Mutating a nanobody against a DUF2087 protein

The target is a DUF2087 domain-containing protein from Rhodoplanes roseus: MKVERLARYFDAGGRLVRWPGKHSDRLSCLWVLWSRLPARAVMSEPAVNEALKAAHLFGDHVLLRRELVDLGLLARTPDGREYRRVEQPPPAEARALIRHLAVRAG

The starting binder is a nanobody, numbered sequentially along its chain: EVQLVESGGGLVQTGGSLRLSCTASGSISSFYLIGWYRQVPGTQYELVAGIFSDGGTGYEDSVKGRFTISRDNAKNTLYLQMNSLKPEDTGMYYCAGRFRSGTEQSWGQGTQVTVSS

The two are predicted to dock like this:
């Protein structure tokens, strides 16, 4: 039920279709985007931007990148030259959403 | 209700410059993110440049180094300085703001930018 409601923020291809109004919904959706970033890889800012553009449909990768950094899901060097996904287990709700979207795909 | 009104669009030659302005009817500092979006023909809107409430900025990669976003909170005005304009910068430019909570964005009416060869 709760996972099915959150899954409505994503299209059939798993892209985020709109920015949620509630903070808790935003957090779960941002963990989905986190799961789409390459694990244990150093990324340039343009590489992060391209990954985020591919993962959402409302043209606001700057918002999404800022939110991921502010929440500690994406780390960057002070000069902004290197980004890394912060490797940590998602909360239970986010894990359930990630699994649900993977099963729904297709 | 915060209203946004854009101005400064027009026709300019490749390599030229324009300065867009966006005046808010209320406090522009109340937006978590306010910025300029453009509509790429046949596609959705994309953020060109944004400024966050703490002053942090972000740019679409294709405009970085050429465009500069700024704001004057006392005048409730957002600016976009566009230098070294290219034909691919042609489009309708919108000022839009997001609050920290809620689903709504406030949008202006748009101002046309046309860059000729």
């Amino acid at each position: 039920m709760k996972v099915e409601r959150l899954a409505r923020y994503f299209d059939a291809g798993g892209r985020l279709v709109r920015w949620p109004g509630k903070h808790s919904d935003r957090l779960s959706c941002l963990w989905v985007l986190w799961s789409r970033l390459p694990a244990r890889a150093v990324m340039s800012e343009p590489a992060v931007n391209e990954a985020l553009k591919a993962a959402h449909l409302f043209g606001d990768h700057v918002l999404l990148r800022r939110e991921l950094v502010d929440l500690g899901l994406l780390a960057r060097t002070p000069d902004g030259r290197e980004y890394r996904r912060v490797e940590q287990p998602p909360p239970a709700e986010a894990r359930a959403l990630i699994r649900h979207l993977a099963v729904r795909a297709g | 209700e915060v209203q946004l009104v854009e101005s400064g669009g027009g026709l300019v030659q490749t390599g030229g410059s324009l300065r867009l302005s966006c005046t808010a009817s209320g406090s522009i500092s109340s937006f978590y993110l306010i910025g300029w979006y453009r509509q790429v023909p046949g596609t959705q809107y994309e953020l060109v440049a944004g400024i966050f409430s703490d002053g942090g900025t972000g740019y679409e990669d294709s405009v970085k180094g050429r465009f500069t976003i700024s704001r004057d909170n006392a005048k409730n005005t957002l600016y976009l300085q566009m230098n070294s304009l290219k034909p691919e910068d042609t489009g309708m430019y919108y000022c839009a703001g997001r609050f920290r909570s809620g689903t709504e964005q406030s949008w202006g009416q748009g101002t046309q930018v046309t860059v000729s060869s």

All structures and binding effects here are computed predictions; none has been measured.

1. If the starting binder, our first incumbent, acquires G102S in CDR3, which way does predicted binding move? Sharply downward. Serine keeps glycine's backbone hydrogen bond to target Arg26. Binder Thr103 settles against target Pro20, while binder Gln44 loses touch with target Leu57. These small shifts hardly explain the drop, though the loop may need a shape that glycine adopts more easily.

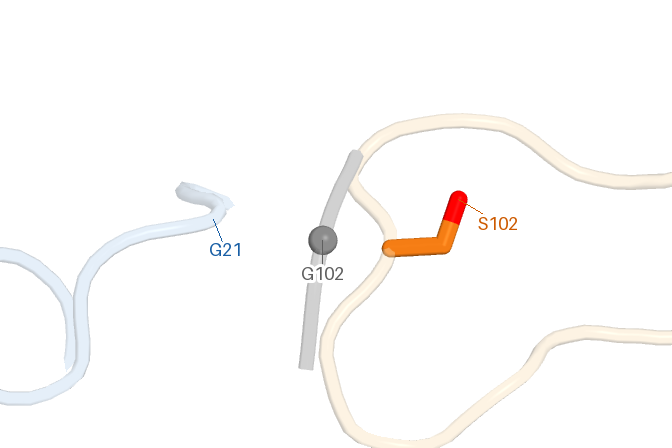
G102S beside target Gly21, with the old side chain in gray, the new one in orange and target residues in blue. These views use one predicted model apiece and draw its polar contacts as dashes; the description keeps to bonds found in a majority of the models.

2. Should the S101E variant bind the target worse than the incumbent? No, it is predicted to bind better. In CDR3, Ser101 only grazes target Arg26, and glutamate grazes Arg26 and Gly21. The contacts offer no clear explanation, although a negative charge near an arginine could help. S101E is carried forward.

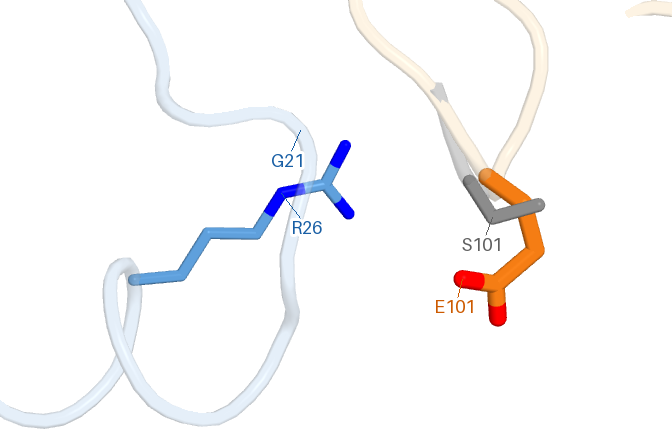
S101E with target Gly21 and Arg26.

3. What verdict does R98Y earn? Very unfavourable: predicted binding falls a long way. The binder's Arg98, in CDR3, lies against target Trp19 and Leu63 and forms a salt bridge with Asp60. With tyrosine, the binder cannot be placed reliably. A ring can cover a hydrophobic surface, but it lacks the positive charge that Asp60 probably calls for.

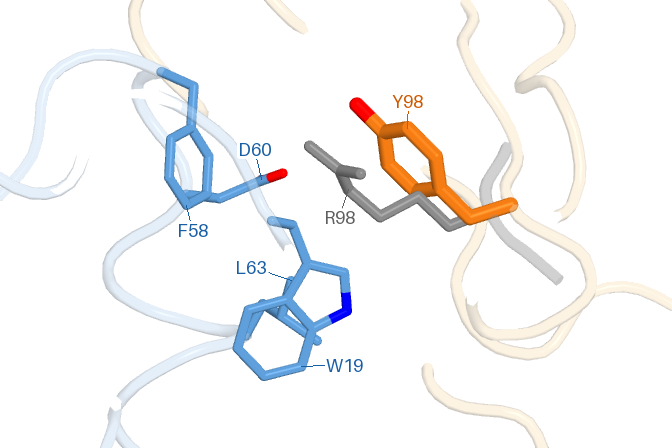
R98Y laid onto the earlier pose, with target Trp19, Phe58, Asp60 and Leu63.

4. Do Y32Q and R98P together leave the binder better or worse than the incumbent? Much worse, by prediction, with no dependable binding pose. Tyr32 in CDR1 had rested on target Leu63 and hydrogen-bonded to Glu67. Glutamine gives up that ring, while proline removes Arg98's reach to target Asp60 and constrains the backbone. Either mutation could be responsible.

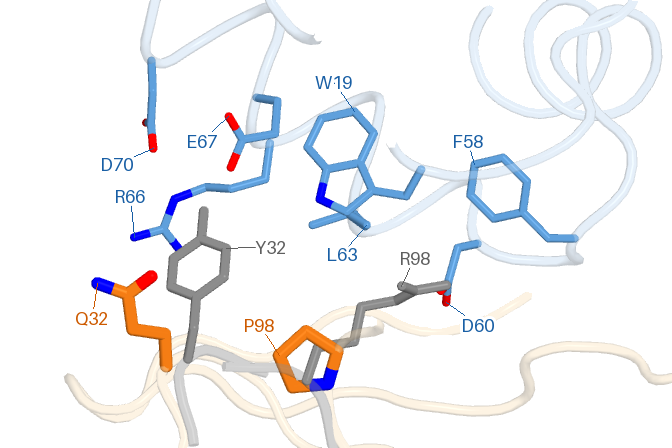
Y32Q and R98P laid onto the earlier pose, with target Trp19, Asp60, Leu63 and Glu67.

5. Up, down or flat: modelled binding after F52E and G58W? Far down, and the binder's position becomes uncertain. In CDR2, Phe52 had covered target Val62, Leu63 and Arg66, while Gly58 just brushed Val62. A charge on that largely hydrophobic patch could be costly, as could a bulky ring in place of glycine, but this trial cannot separate them.

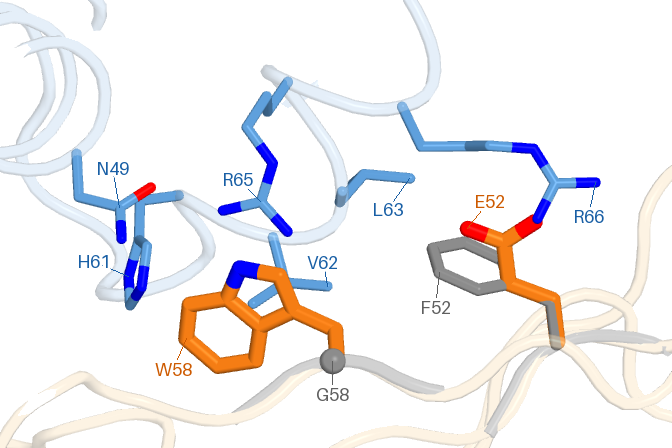
F52E and G58W laid onto the earlier pose, with target Val62, Leu63, Arg65 and Arg66.

6. Does F52L hold the target more firmly than the incumbent does? No, far less firmly in the prediction, which finds no trustworthy pose. Leucine keeps the binder position hydrophobic, so that property alone appears insufficient. The broad, flat face of phenylalanine probably spans target Val62, Leu63 and Arg66 in a way that a smaller, branched side chain cannot.

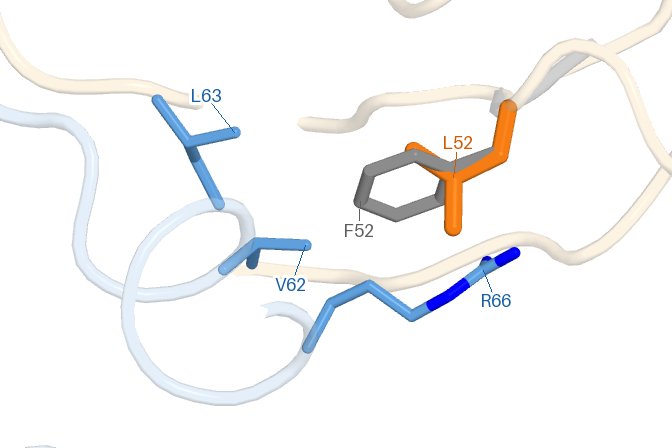
F52L laid onto the earlier pose, with target Val62, Leu63 and Arg66.

7. Suppose the incumbent acquires F99Y and T103S in CDR3: which way is binding expected to move? Upward. Neither phenylalanine nor tyrosine at 99 makes lasting contact with the target, and serine at 103 skims target Trp19, Pro20 and Gly21 just as threonine does. The contacts do not explain the gain, and neither mutation can claim it alone. Both are kept.

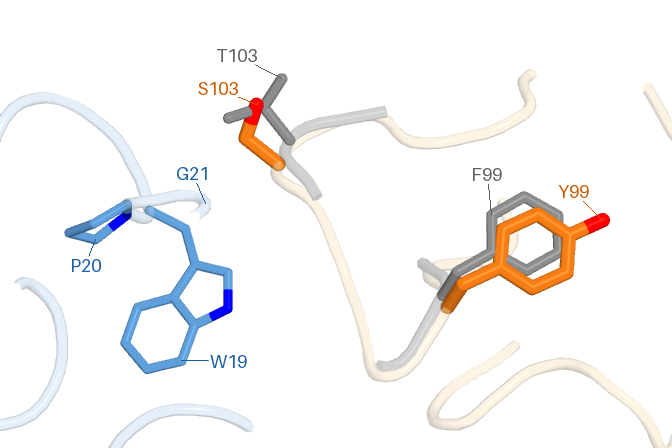
F99Y and T103S with target Trp19, Pro20 and Gly21.

8. Should the D54E variant bind worse than the incumbent? Yes, it is predicted to be far worse. Asp54 in CDR2 forms a salt bridge with target Arg66, and with glutamate no convincing complex emerges. The charge is unchanged, so the extra methylene may misplace the carboxylate or disturb the loop.

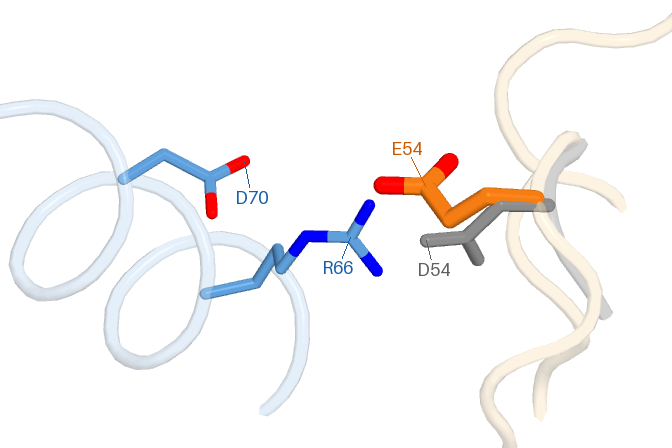
D54E laid onto the earlier pose, with target Arg66 and Asp70.

9. What is the verdict on E101L? Strongly unfavourable for predicted binding. In the present incumbent, binder Glu101 leans against target His23 and hydrogen-bonds to it. Leucine loses that interaction and only brushes target Gly21 and Arg26. Since glutamate also beats serine here, this basic patch seems to favor a long, acidic side chain.

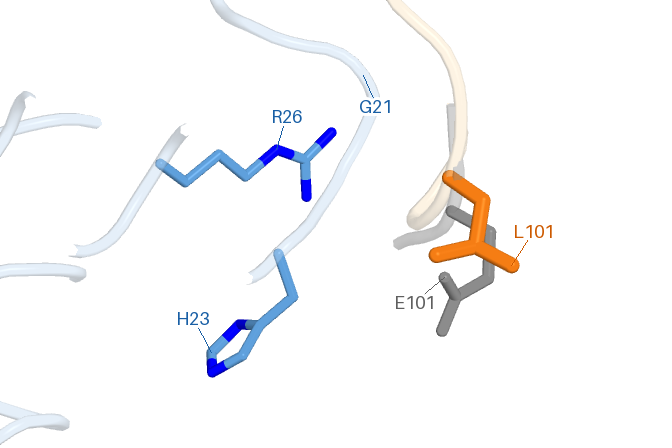
E101L with target Gly21, His23 and Arg26.

10. Is the binder better or worse with F52Y and S103F? Its computed binding is far worse, and it docks differently. Position 52 leaves target Val62, Leu63 and Arg66; the tyrosine hydrogen-bonds to the backbone of Ala47 and lies against Glu50 and Ala51. Position 103, formerly skimming target Trp19, Pro20 and Gly21, now meets Trp34, Ser35, Pro90 and Ile98. The new contacts evidently do not repay the loss of the original site, and either mutation might drive the move.

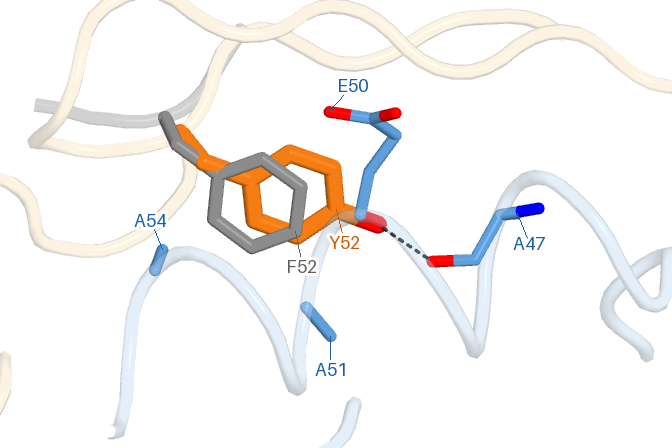
F52Y with the old binder laid onto the new pose, beside target Ala47, Glu50, Ala51 and Ala54.

11. After D54F and R100Y, is predicted binding up, down or flat? Steeply down, with no well-defined pose. Phenylalanine cannot replace binder Asp54's salt bridge to target Arg66. Arg100 in CDR3 had hydrogen-bonded to target Arg26 through its backbone, which tyrosine could in principle still do. Trial 8 makes position 54 a plausible culprit, but R100Y is not tested alone.

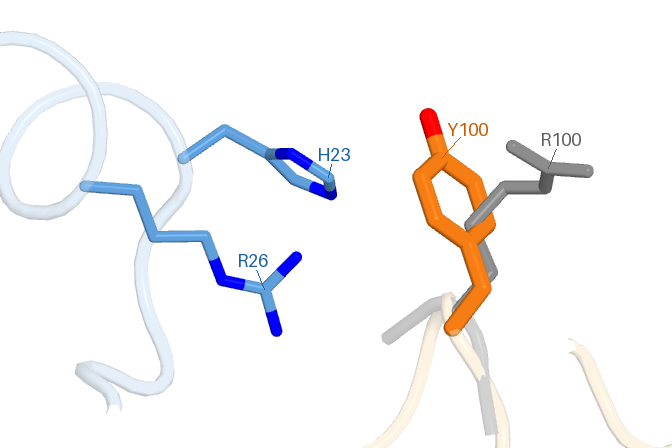
R100Y laid onto the earlier pose, with target His23 and Arg26.

12. Is the target held more firmly after Y32K? No, less firmly, according to the model. Binder Tyr32 rests against target Leu63 and Glu67 and hydrogen-bonds to the latter. Lysine makes a salt bridge with Glu67 but gives up the packing. A flexible charge pair is apparently worth less here than a ring that both covers surface and offers a hydroxyl.

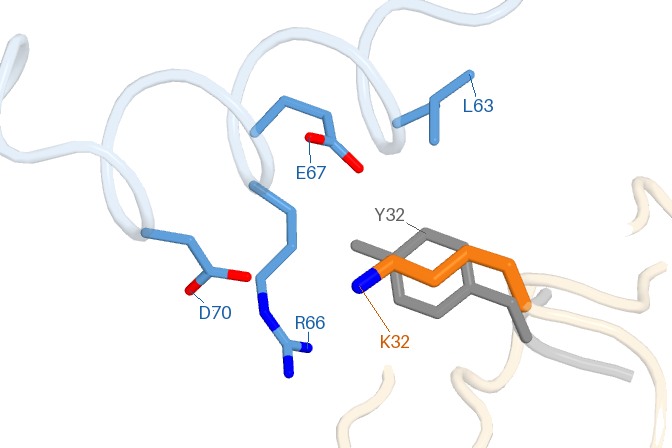
Y32K with target Leu63, Arg66, Glu67 and Asp70.

13. If the incumbent takes on Q105R in CDR3, where does predicted binding go? It rises. Glutamine makes only glancing contact with target Asp60. Arginine forms a salt bridge with it and hydrogen-bonds to the backbone of target Phe58. Its greater reach and positive charge probably suit this acidic loop, which binder Tyr37 and Arg98 also engage. Q105R is carried forward.

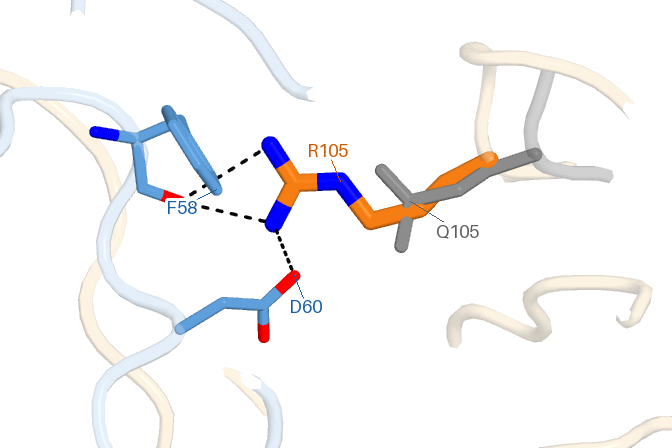
Q105R with target Phe58 and Asp60.

14. Would the G58T variant be expected to bind worse than the incumbent? Yes, much worse. Binder Gly58 lightly touches target Val62 and Arg65, and threonine presses more fully against Val62. Elsewhere, binder Leu33 loses target Leu63, and binder Asp61 loses its hydrogen bond to target Asn49, though it also escapes the like charge of Glu50. The added side chain may nudge the binder out of register.

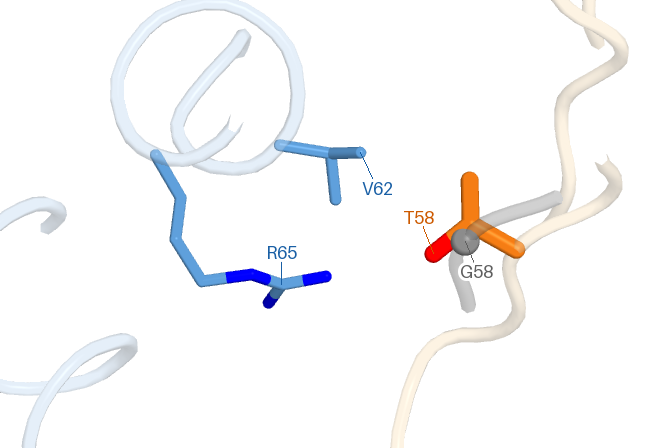
G58T with target Val62 and Arg65.

15. What verdict goes to G58L? Highly unfavourable, as modelled binding plunges. Leucine also sits against target Val62. Binder Glu60 gains a hydrogen bond to target His61, and binder Asp61 again moves away from Glu50. However, binder Phe52 loses target Val62, and binder Glu101 loses its hydrogen bond to His23. Polar and hydrophobic replacements both fare badly, suggesting that position 58 needs glycine's small size or backbone freedom.

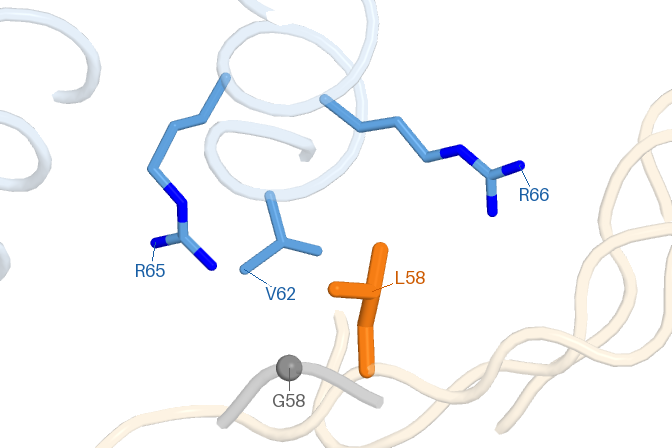
G58L with target Val62, Arg65 and Arg66.

16. Does R105I leave the binder better or worse than the incumbent? Worse, the prediction says. Isoleucine keeps no steady hold on the target, forfeiting both the salt bridge to Asp60 and the hydrogen bond to the Phe58 backbone. Arginine now outperforms both glutamine and isoleucine, which supports the reading that its long, charged side chain matters.

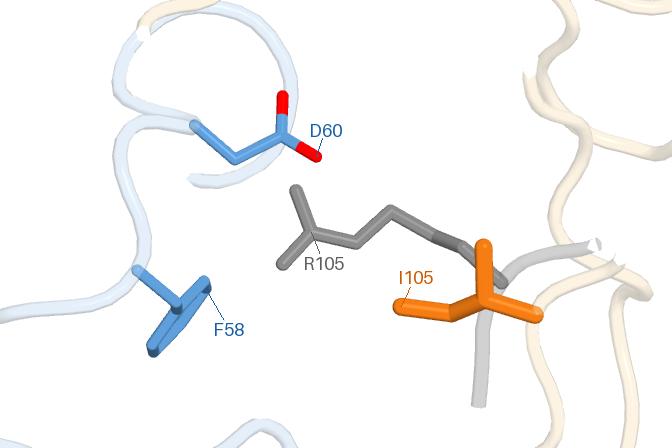
R105I with target Phe58 and Asp60.

17. Up, down or flat: expected binding with L33G and R98Q? Down by a wide margin, and the pose is unresolved. Glycine removes the CDR1 side chain that touches target Leu63. Glutamine stays polar but cannot form binder Arg98's salt bridge with target Asp60. The blame cannot be divided, though every variant lacking Arg98 fares this badly.

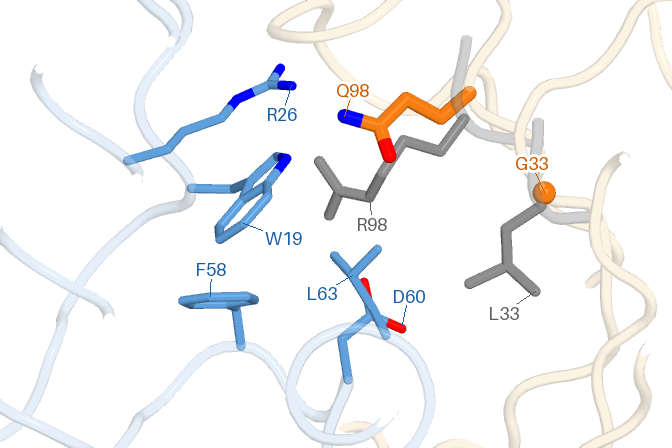
L33G and R98Q laid onto the earlier pose, with target Trp19, Arg26, Asp60 and Leu63.

The best design is the incumbent from trial 13, carrying F99Y, S101E, T103S and Q105R. It has a confidently modelled interface and is predicted to bind far better than the start: EVQLVESGGGLVQTGGSLRLSCTASGSISSFYLIGWYRQVPGTQYELVAGIFSDGGTGYEDSVKGRFTISRDNAKNTLYLQMNSLKPEDTGMYYCAGRYREGSERSWGQGTQVTVSS

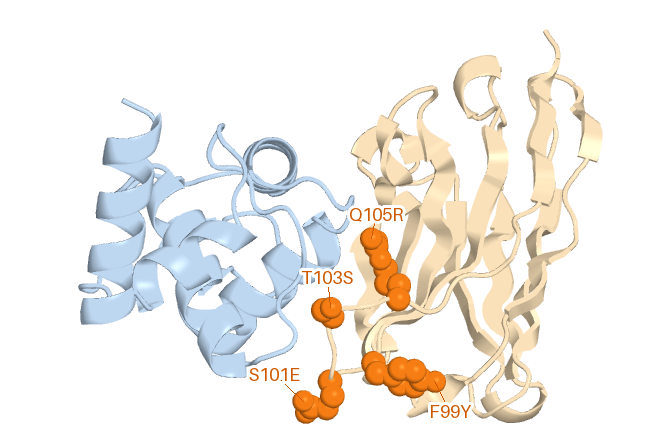
The final complex, with the target in pale blue, the binder in pale orange and the side chains that differ from the start as orange spheres.

The predictions favor a binder that meets target Asp60 with arginines at 98 and 105, alongside the hydrogen bond from Tyr37. Target Val62 and Leu63 call for hydrophobic cover, supplied by binder Tyr32, Leu33, Leu47, Phe52 and the stem of Arg98, which also lies against target Trp19. Tyr32 adds a hydrogen bond to target Glu67. On the acidic side, the binder does best with a short aspartate at 54 for target Arg66 and a glutamate at 101 for His23, while the backbone at 100 and 102 holds target Arg26. Tyr99 and Ser103 are favored as a pair, for unclear reasons.

The framework contributes too, although no trial mutates it. Binder Leu47 pairs backbone to backbone with target Gly59, Gln44 touches target Leu57, and Glu60 and Lys64 form salt bridges with target Lys53 and Glu45, respectively. Binder Asp61 hydrogen-bonds to target Asn49 despite the nearby negative charges of Glu45 and Glu50.

The predictions argue against replacing the binder's glycines at 58 and 102, giving up the rings at 32 and 52, lengthening Asp54, or removing the charges at 98, 101 and 105. On this target, a mutation that adds a contact can still lower predicted binding if established contacts are lost along the way.